# Designing a nanobody against a YaeQ family protein

The target is a YaeQ family protein from Gammaproteobacteria: MALKPTIYKAQVELADSDRNHFESLALTIACHPSENLERMAVRLLAYCLQAARGLEFTRGLSSAEEPDLWRHADSGEVEQWIEVGQPEAPRLRKACGKAGEVVVYAFGRSADTWWKLNAEAITALPRIHVWQFDWGEVEALTALIKRTMQLNVSIVGGVLYVDNGSDSVSLEPRPLLSN

The starting nanobody, numbered sequentially along its chain, is: QVQLQESGGGLVMTGGSLRLSCAVSGRTLKNYPIAWFRQAPGKEREFVSGMNLNTGFTYSADSVKDRFTISRDKTKNTVYLQMNSLKPEDTAVYYCAAVNIGNRSVRYSAESFTYWGQGTQVTVSS

Structure prediction before any mutation:
């Protein structure tokens, strides 16, 4: 008996001044039964940071063959492959062979340990970028998440400012690698 | 169909102000993303300021965000662009644009918008 995802609906008013990208996003996000709210929140942030035509959420944790988000070229090739969490180096190596660009948004209490264990192997990979969110900042963001929500997301100088009209949080992902 | 008519352009001295109006007809202003764009000679049409009429959220390009304000009057089906502290670099034809895309994402860039007004000239003299 397969567990069902929880469906979140997010209207996100995105103002990304760093990329000159302004967009009213109408998002439907499936939170997998094995996925905690923090992970779903980071997938939402990754969408905002990388917003572009054709970017889409995938089946994520419910499919080992898919990233968390991706974008395809018109030819059908994967232009961008986005992972959240703590993916192991062999998985990232495979992704780099399939996609024009790989982006990782790491988070969690053990993210420093994950990076120490995987950094040498990941640093050897081409066309890969690794970022880390602070765990406390991700936890604070989950307080703004609801099944149906409206969020304002502003990105200025590498900092995301997220508010729901009543409460606000900010997050500054730290760059770990840019190849 | 949505029809857009800009007005309020003209000649103004550096440091001056103008208020542009965009009258919307054909359908009511409810769920339409609406934006102001401008085009200087020899350049591409660029985003200036926009509004999601459903949420009331507004956007402004960095070059104008402290000087220009978008607003609306629901009762008159009209959107405004208040332009203050005008500079010669603001000289352009200003366009009002809208798109009826339903419950879908809308990027505030020229390629996303399907209804356009005829434009109104703003000239800022030194």
């Amino acid at each position: 008996m397969a567990l069902k995802p929880t469906i979140y609906k997010a209207q996100v008013e995105l103002a990304d001044s760093d990329r000159n990208h302004f967009e009213s996003l109408a998002l439907t996000i499936a939170c997998h039964p094995s996925e905690n709210l923090e992970r779903m929140a980071v997938r939402l942030l990754a969408y905002c940071l990388q917003a572009a035509r054709g970017l889409e959420f995938t089946r994520g944790l419910s499919s080992a063959e898919e990233p968390d988000l991706w974008r395809h070229a018109d030819s059908g090739e994967v232009e961008q492959w986005i992972e959240v969490g703590q993916p192991e180096a062999p998985r990232l190596r495979k992704a780099c062979g399939k996609a024009g660009e790989v982006v990782v948004y790491a988070f969690g209490r053990s993210a420093d340990t994950w990076w120490k264990l995987n950094a040498e192997a990941i640093t050897a990979l081409p066309r890969i970028h690794v970022w880390q969110f602070d765990w406390g900042e991700v936890e604070a963001l989950t307080a703004l998440i609801k099944r149906t929500m409206q969020l304002n997301v502003s990105i200025v100088g590498g900092v995301l400012y997220v508010d729901n009209g009543s409460d606000s949080v900010s997050l500054e992902p730290r760059p770990l690698l840019s190849n | 169909q949505v029809q857009l008519q800009e007005s309020g352009g003209g000649l103004v001295m550096t440091g001056g102000s103008l208020r542009l109006s965009c009258a919307v007809s054909g359908r009511t202003l409810k769920n339409y993303p609406i934006a102001w764009f401008r085009q200087a000679p020899g350049k591409e049409r660029e985003f200036v300021s926009g509004m999601n009429l459903n949420t009331g959220f507004t956007y402004s390009a960095d070059s104008v965000k402290d000087r220009f304000t978008i607003s609306r009057d629901k009762t008159k089906n009209t959107v405004y662009l208040q332009m203050n502290s005008l500079k010669p670099e603001d000289t352009a034809v200003y366009y009002c644009a809208a798109v009826n895309i339903g419950n879908r994402s809308v990027r505030y860039s020229a390629e996303s918008f399907t209804y356009w007004g005829q434009g109104t000239q703003v000239t800022v003299s030194s």

All structures and all effects on binding here are computed, not measured.

## 1. N31D+N103G+A110P

Problem: What consequence does N31D+N103G+A110P have for binding to the target?

Solution: Predicted binding becomes stronger than in the starting design, and this mutant becomes the reference for further replacements. Binder positions 31 (CDR1) and 110 (CDR3) make no lasting target contact, and 103 (CDR3) only grazes target Ala26 before and after. Binder Tyr59 even loses its hydrogen bond to target Ser24, so the contacts do not explain the gain. Glycine and proline may favor a useful loop shape.

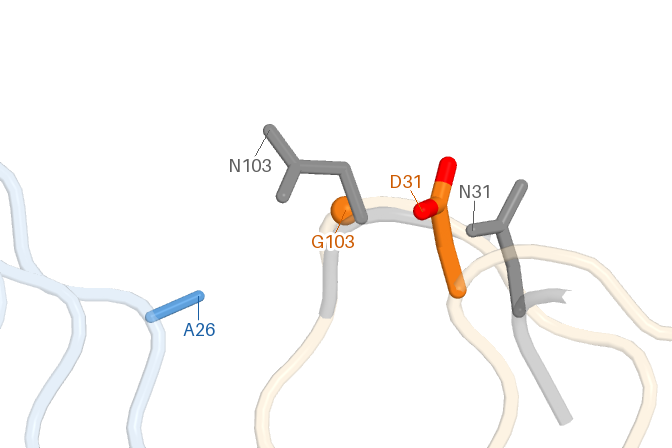
N103G and N31D are shown with target Ala26, with old side chains gray, new ones orange and target residues blue. The close-ups each come from a single predicted structure, whose polar contacts are dashed; the text goes by what most predictions agree on, which may be fewer bonds.

## 2. N52S+R107Y

Problem: How does N52S+R107Y change affinity for the target?

Solution: It lowers predicted affinity sharply, and no reliable bound arrangement emerges. In the reference, CDR2 Asn52 hydrogen-bonds to target Glu13 and Ser24, while CDR3 Arg107 lies against target His21 and Glu23. Serine may be too short to bridge the first pair, and tyrosine removes a positive charge beside an acidic residue. Either could be responsible.

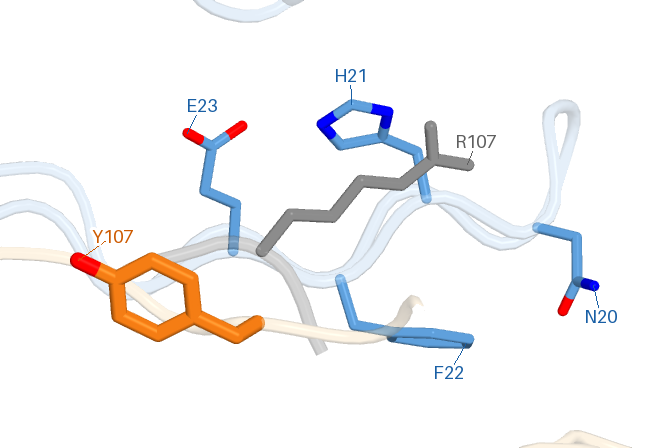
R107Y is overlaid on the reference pose beside target His21 and Glu23.

## 3. N54Q+S109I

Problem: Does N54Q+S109I compromise binding?

Solution: No, it strengthens predicted binding, and both replacements enter the reference. In CDR2, Asn54 has no lasting target contact, whereas the longer Gln54 just reaches target Gln11. CDR3 position 109 stays off the interface, and binder Tyr59 regains its hydrogen bond to target Ser24. These small changes may help, but neither replacement can be credited alone.

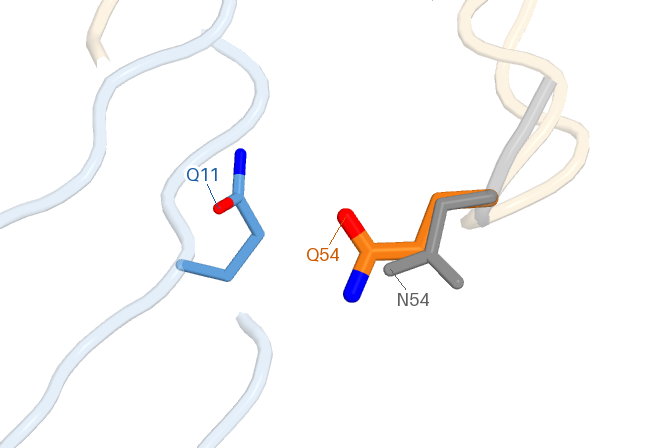
N54Q is shown with target Gln11.

## 4. Q54N+R107N

Problem: Compared with the reference, does Q54N+R107N improve binding?

Solution: No, predicted binding declines steeply, and the nanobody cannot be placed with confidence. Q54N gives up a glancing contact with target Gln11 but restores a residue that earlier designs tolerate. Suspicion therefore falls on R107N, since a short, neutral asparagine is unlikely to cover target His21 and Glu23 as arginine does.

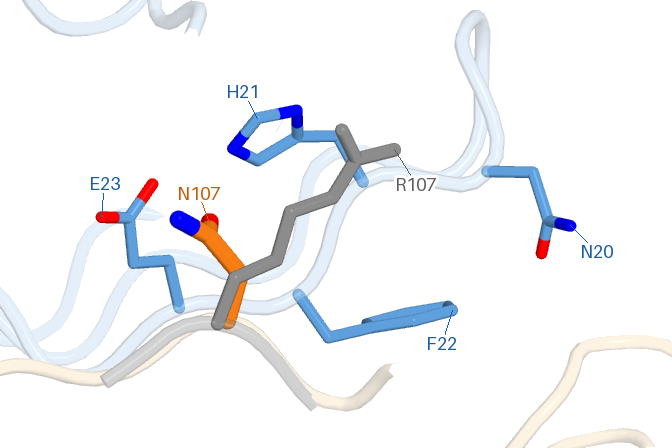
R107N is overlaid on the reference pose beside target His21 and Glu23.

## 5. V106T+R107I

Problem: How would you describe the impact of V106T+R107I on binding?

Solution: Strongly negative, by prediction. In CDR3, Thr106 keeps valine's backbone hydrogen bond with target Ser24, and Ile107 still rests on target His21 and Glu23. However, the nanobody shifts, and its Asn52 and Tyr59 lose their hydrogen bonds to target Ser24. Touching the same residues seems insufficient: arginine's reach or charge may matter, though the threonine could also contribute.

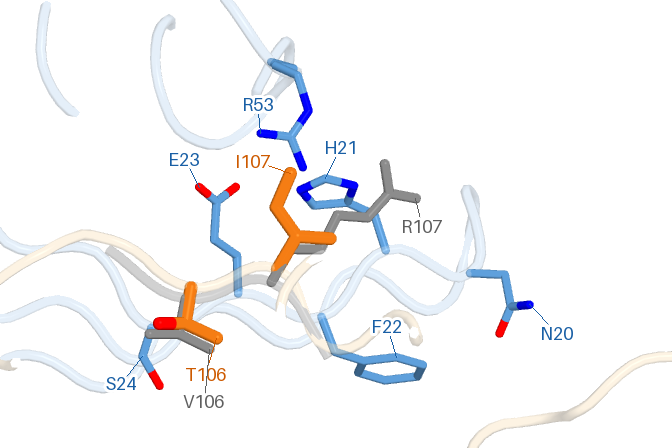
R107I and V106T are shown with target His21, Glu23 and Ser24.

## 6. F57P+Y59K+S105D

Problem: Does F57P+Y59K+S105D undermine what the reference already does well?

Solution: Yes, it severely undermines predicted binding, leaving no dependable model of the complex. CDR2 loses the ring of Phe57, which covers target Glu13 and Asn152, and that of Tyr59, which sits against target Glu13, Ala15 and Phe22. In CDR3, S105D puts a charge where serine meets the target's hydrophobic Leu25. Each change could plausibly do harm.

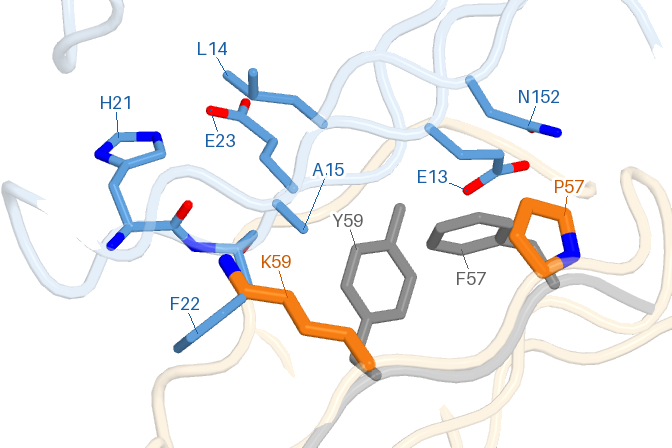
Y59K and F57P are overlaid on the reference pose near target Glu13, Ala15, Phe22 and Asn152.

## 7. N52G+S105Y

Problem: What consequence does N52G+S105Y have for binding?

Solution: Predicted binding becomes much weaker, and the nanobody's position is uncertain. Glycine removes the CDR2 amide that links target Glu13 and Ser24. In CDR3, the small Ser105 fits against target Leu25 and hydrogen-bonds to the backbone of target Ala26, an arrangement that a bulky tyrosine may be unable to reproduce.

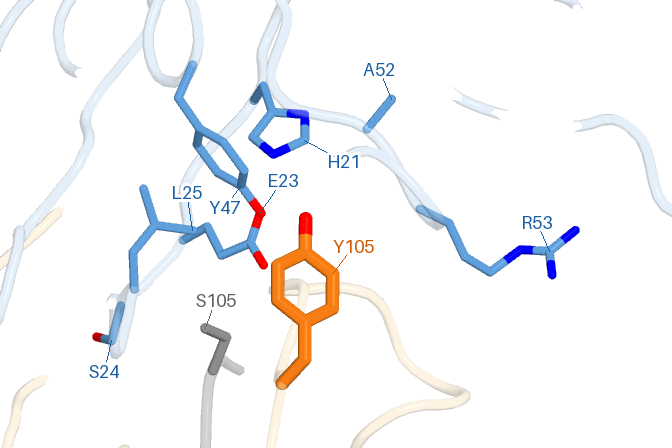
S105Y is overlaid on the reference pose near target Glu23, Ser24 and Leu25.

## 8. R104V+S105F

Problem: How does R104V+S105F change affinity for the target?

Solution: It is expected to lower affinity greatly, and no convincing complex is found. Binder Arg104 only brushes target Ser24 and Ala26, while its CDR3 neighbor Ser105 is more closely engaged. Phenylalanine adds bulk and removes serine's hydroxyl. Together with mutant 7, this suggests that rings suit position 105 poorly, although neither ring is tested alone.

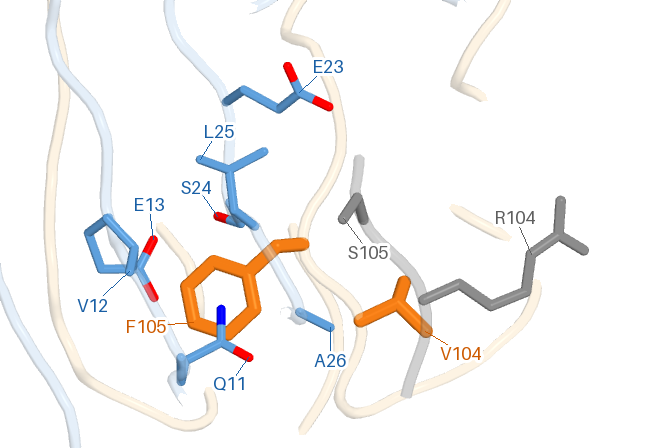
S105F and R104V are overlaid on the reference pose near target Ser24, Leu25 and Ala26.

## 9. P33A+L53A

Problem: Can you tell whether P33A+L53A compromises binding?

Solution: Predicted binding is in fact stronger, and this mutant becomes the reference. Neither CDR1 position 33 nor CDR2 position 53 holds a steady target contact before or after, so the contacts offer no explanation. Alanines might let the loops settle more comfortably around binder Asn52.

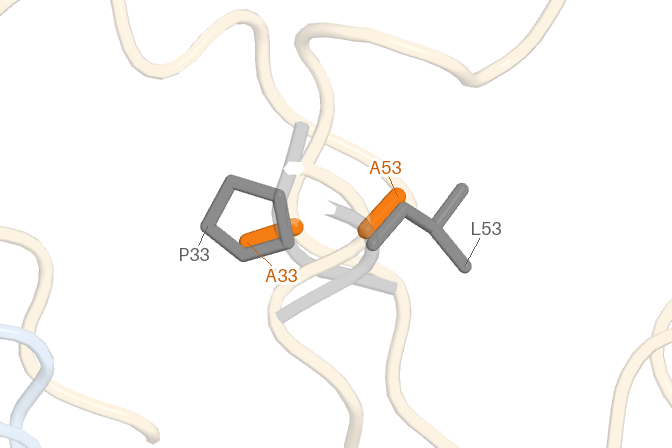
P33A and L53A are shown, with no target residue close enough to draw.

## 10. L29I+K30D+N100R

Problem: Compared with the reference, does L29I+K30D+N100R improve binding?

Solution: No, predicted binding is on a par, and the reference stays. Positions 29 and 30 in CDR1 and 100 in CDR3 lack persistent target contacts in either version. That is probably why even a charge reversal and an added arginine have little net effect.

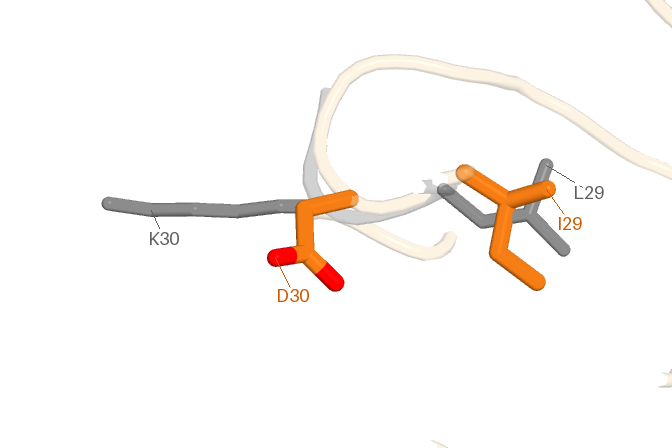
L29I and K30D are shown, with no target residue close enough to draw.

## 11. V106P+Y108N

Problem: How would you describe the impact of V106P+Y108N on binding?

Solution: The predicted impact is very negative, with no trustworthy pose. In the reference, CDR3 Val106 and Tyr108 pair backbone to backbone with target Ser24 and Phe22, much as neighboring strands do. Proline lacks a backbone NH and tends to disrupt such pairing. Asparagine removes the tyrosine side chain, which lies on target Phe22 and Glu23, and puts a hydrogen bond to target Ser24 at risk.

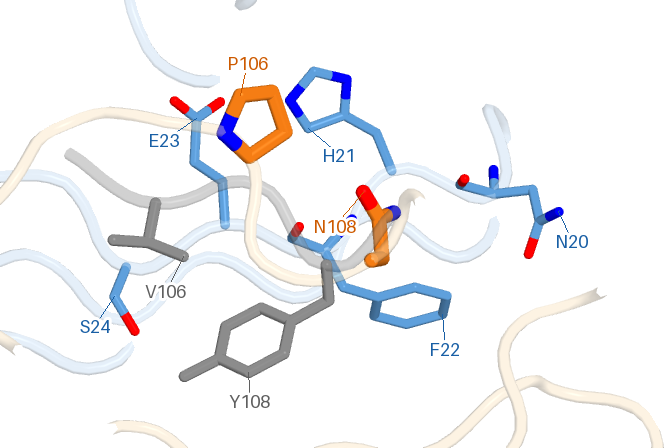
Y108N and V106P are overlaid on the reference pose along target Phe22, Glu23 and Ser24.

## 12. Y59N+V106I

Problem: Does Y59N+V106I undermine what the reference already does well?

Solution: Yes, predicted binding is weaker. Binder Ile106 keeps the backbone bond with target Ser24. Binder Asn59 still reaches the target's Glu13, Ala15 and Leu14 backbone, but lacks tyrosine's contacts with target Phe22, Glu23 and Ser24. Elsewhere in CDR2, Asn52 and Thr55 lose their hydrogen bonds to target Glu13, and new packing against target Gln11, Gln150 and Leu151 apparently fails to compensate. Tyrosine's length seems useful for spanning both target strands.

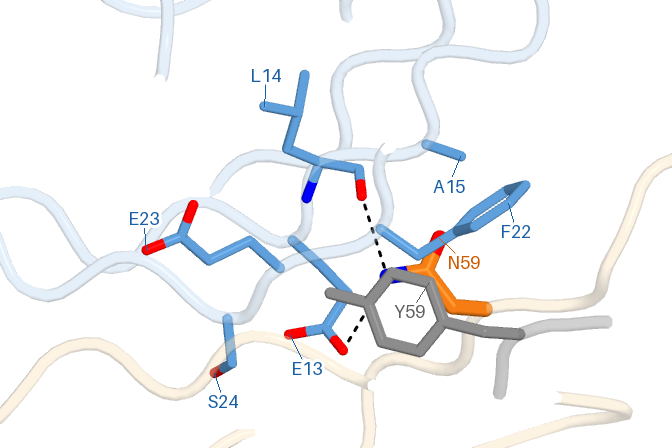
Y59N is shown with target Glu13, Leu14, Ala15, Phe22, Glu23 and Ser24.

## 13. T55K+G103W+V106Q

Problem: What consequence does T55K+G103W+V106Q have for binding?

Solution: Computed binding becomes far weaker, and the bound arrangement is unresolved. CDR2 Thr55 hydrogen-bonds to target Glu13 and nestles against target Gln150. Lysine complements glutamate in charge but may be too long for this spot. In CDR3, tryptophan replaces a flexible glycine near target Ala26, and glutamine replaces the valine paired with target Ser24, so the cause remains open.

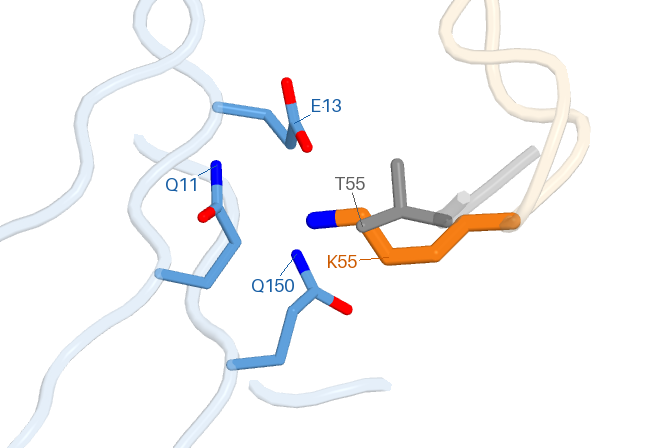
T55K is overlaid on the reference pose near target Gln11, Glu13 and Gln150.

## 14. N52D+V106I

Problem: How does N52D+V106I change affinity for the target?

Solution: Predicted affinity drops a long way, and no pose is well supported. Ile106 preserves its backbone bond in mutant 12, which makes N52D the likelier cause. Aspartate resembles asparagine in shape, but it trades a hydrogen-bond donor for a negative charge next to target Glu13, which probably repels it.

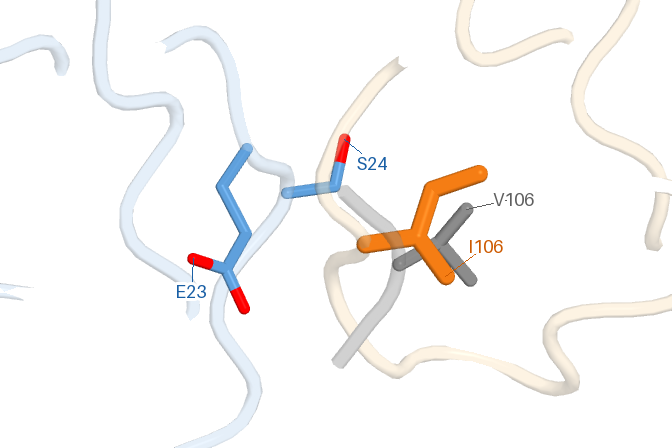
V106I is overlaid on the reference pose beside target Glu23 and Ser24.

## 15. S105T+R107A

Problem: Does S105T+R107A compromise binding?

Solution: Yes, predicted binding is badly compromised. Binder Thr105 retains serine's contacts with target Leu25 and Ala26 and also touches target Glu23. Binder Ala107 still meets that glutamate, but has no positive charge and no longer reaches target His21. Tyrosine, asparagine, isoleucine and alanine at 107 all accompany large losses, suggesting a need for a long, cationic side chain, though each comes with another replacement.

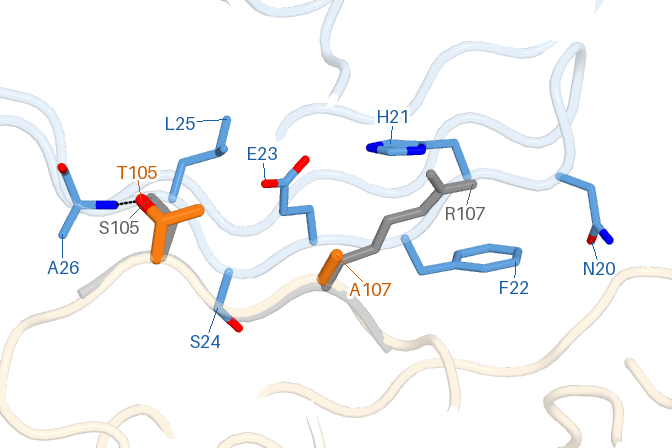
S105T and R107A are shown with target His21, Glu23, Leu25 and Ala26.

## 16. T55Q+Y59D

Problem: Compared with the reference, does T55Q+Y59D improve binding?

Solution: No, predicted binding declines greatly, and the complex cannot be modelled reliably. Both original CDR2 residues hydrogen-bond to target Glu13. Aspartate at 59 is short, like the asparagine of mutant 12, and also brings a negative charge toward that glutamate. Glutamine at 55 may overshoot the space that threonine fills.

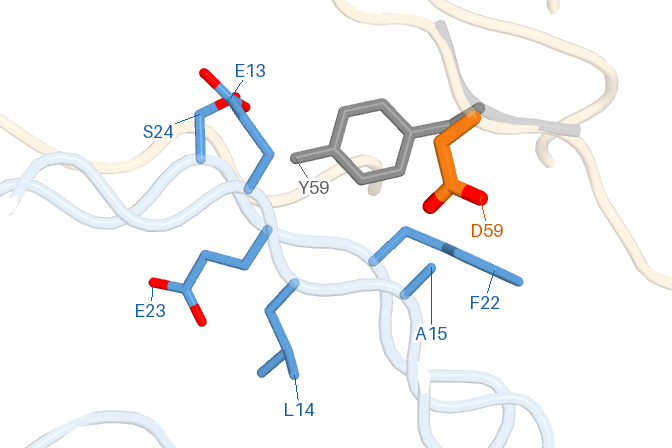
Y59D is overlaid on the reference pose near target Glu13, Ala15, Phe22 and Ser24.

## 17. T55G+G103S+R104K

Problem: How would you describe the impact of T55G+G103S+R104K on binding?

Solution: It is predicted to be strongly negative. CDR3 Ser103 and Lys104 skim the target just as their predecessors do. In CDR2, however, Gly55 loses threonine's hold on target Glu13 and Gln150. Hydrogen bonds also disappear between binder Asn52 and target Ser24, and between binder Tyr59 and the target's Leu14 backbone. The contacts point toward T55G without isolating it.

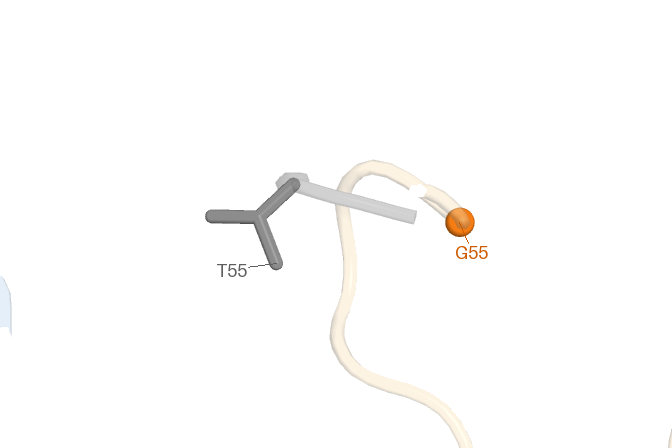
T55G is shown with the reference laid onto the mutant's pose and no target residue close enough to draw.

## What this target wants from a binder

The best design overall is mutant 9: QVQLQESGGGLVMTGGSLRLSCAVSGRTLKDYAIAWFRQAPGKEREFVSGMNAQTGFTYSADSVKDRFTISRDKTKNTVYLQMNSLKPEDTAVYYCAAVNIGGRSVRYIPESFTYWGQGTQVTVSS

It carries N31D+P33A+L53A+N54Q+N103G+S109I+A110P and is predicted to bind far better than the starting nanobody, with a confidently modelled interface.

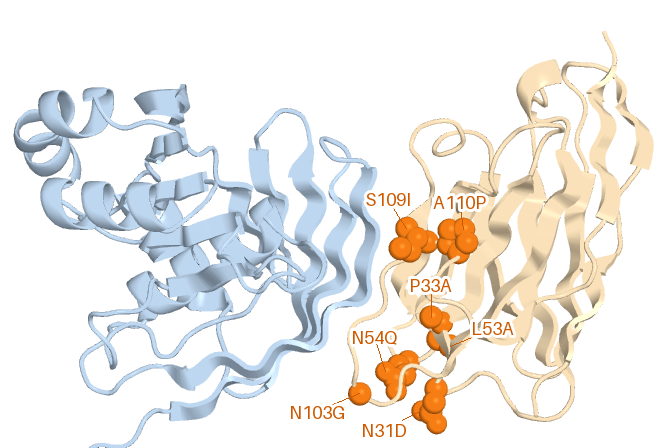
The final complex shows the target in pale blue and the binder in pale orange, with side chains that differ from the start as orange spheres.

The predictions favor a CDR3 that runs along the target strand from His21 to Ala26. On the binder, this means a small residue such as Ser105, a residue suited to backbone pairing such as Val106, the long, positive Arg107 and the aromatic Tyr108.

Around target Glu13, they favor compact, neutral hydrogen-bond donors in CDR2, namely Asn52 and Thr55, together with the rings of binder Phe57 and Tyr59. Framework Phe47 rests on target Phe22 and framework Asp62 hydrogen-bonds to target Ser17, although no mutant tests either.

The predictions disfavor acidic residues near target Glu13, shortened side chains at binder positions 52, 55, 59, 107 and 108, rings at 105 and proline at 106. Because every mutant combines replacements, these preferences are inferences. All the predicted gains come from keeping the contact residues intact and adjusting loop positions that touch the target lightly or not at all.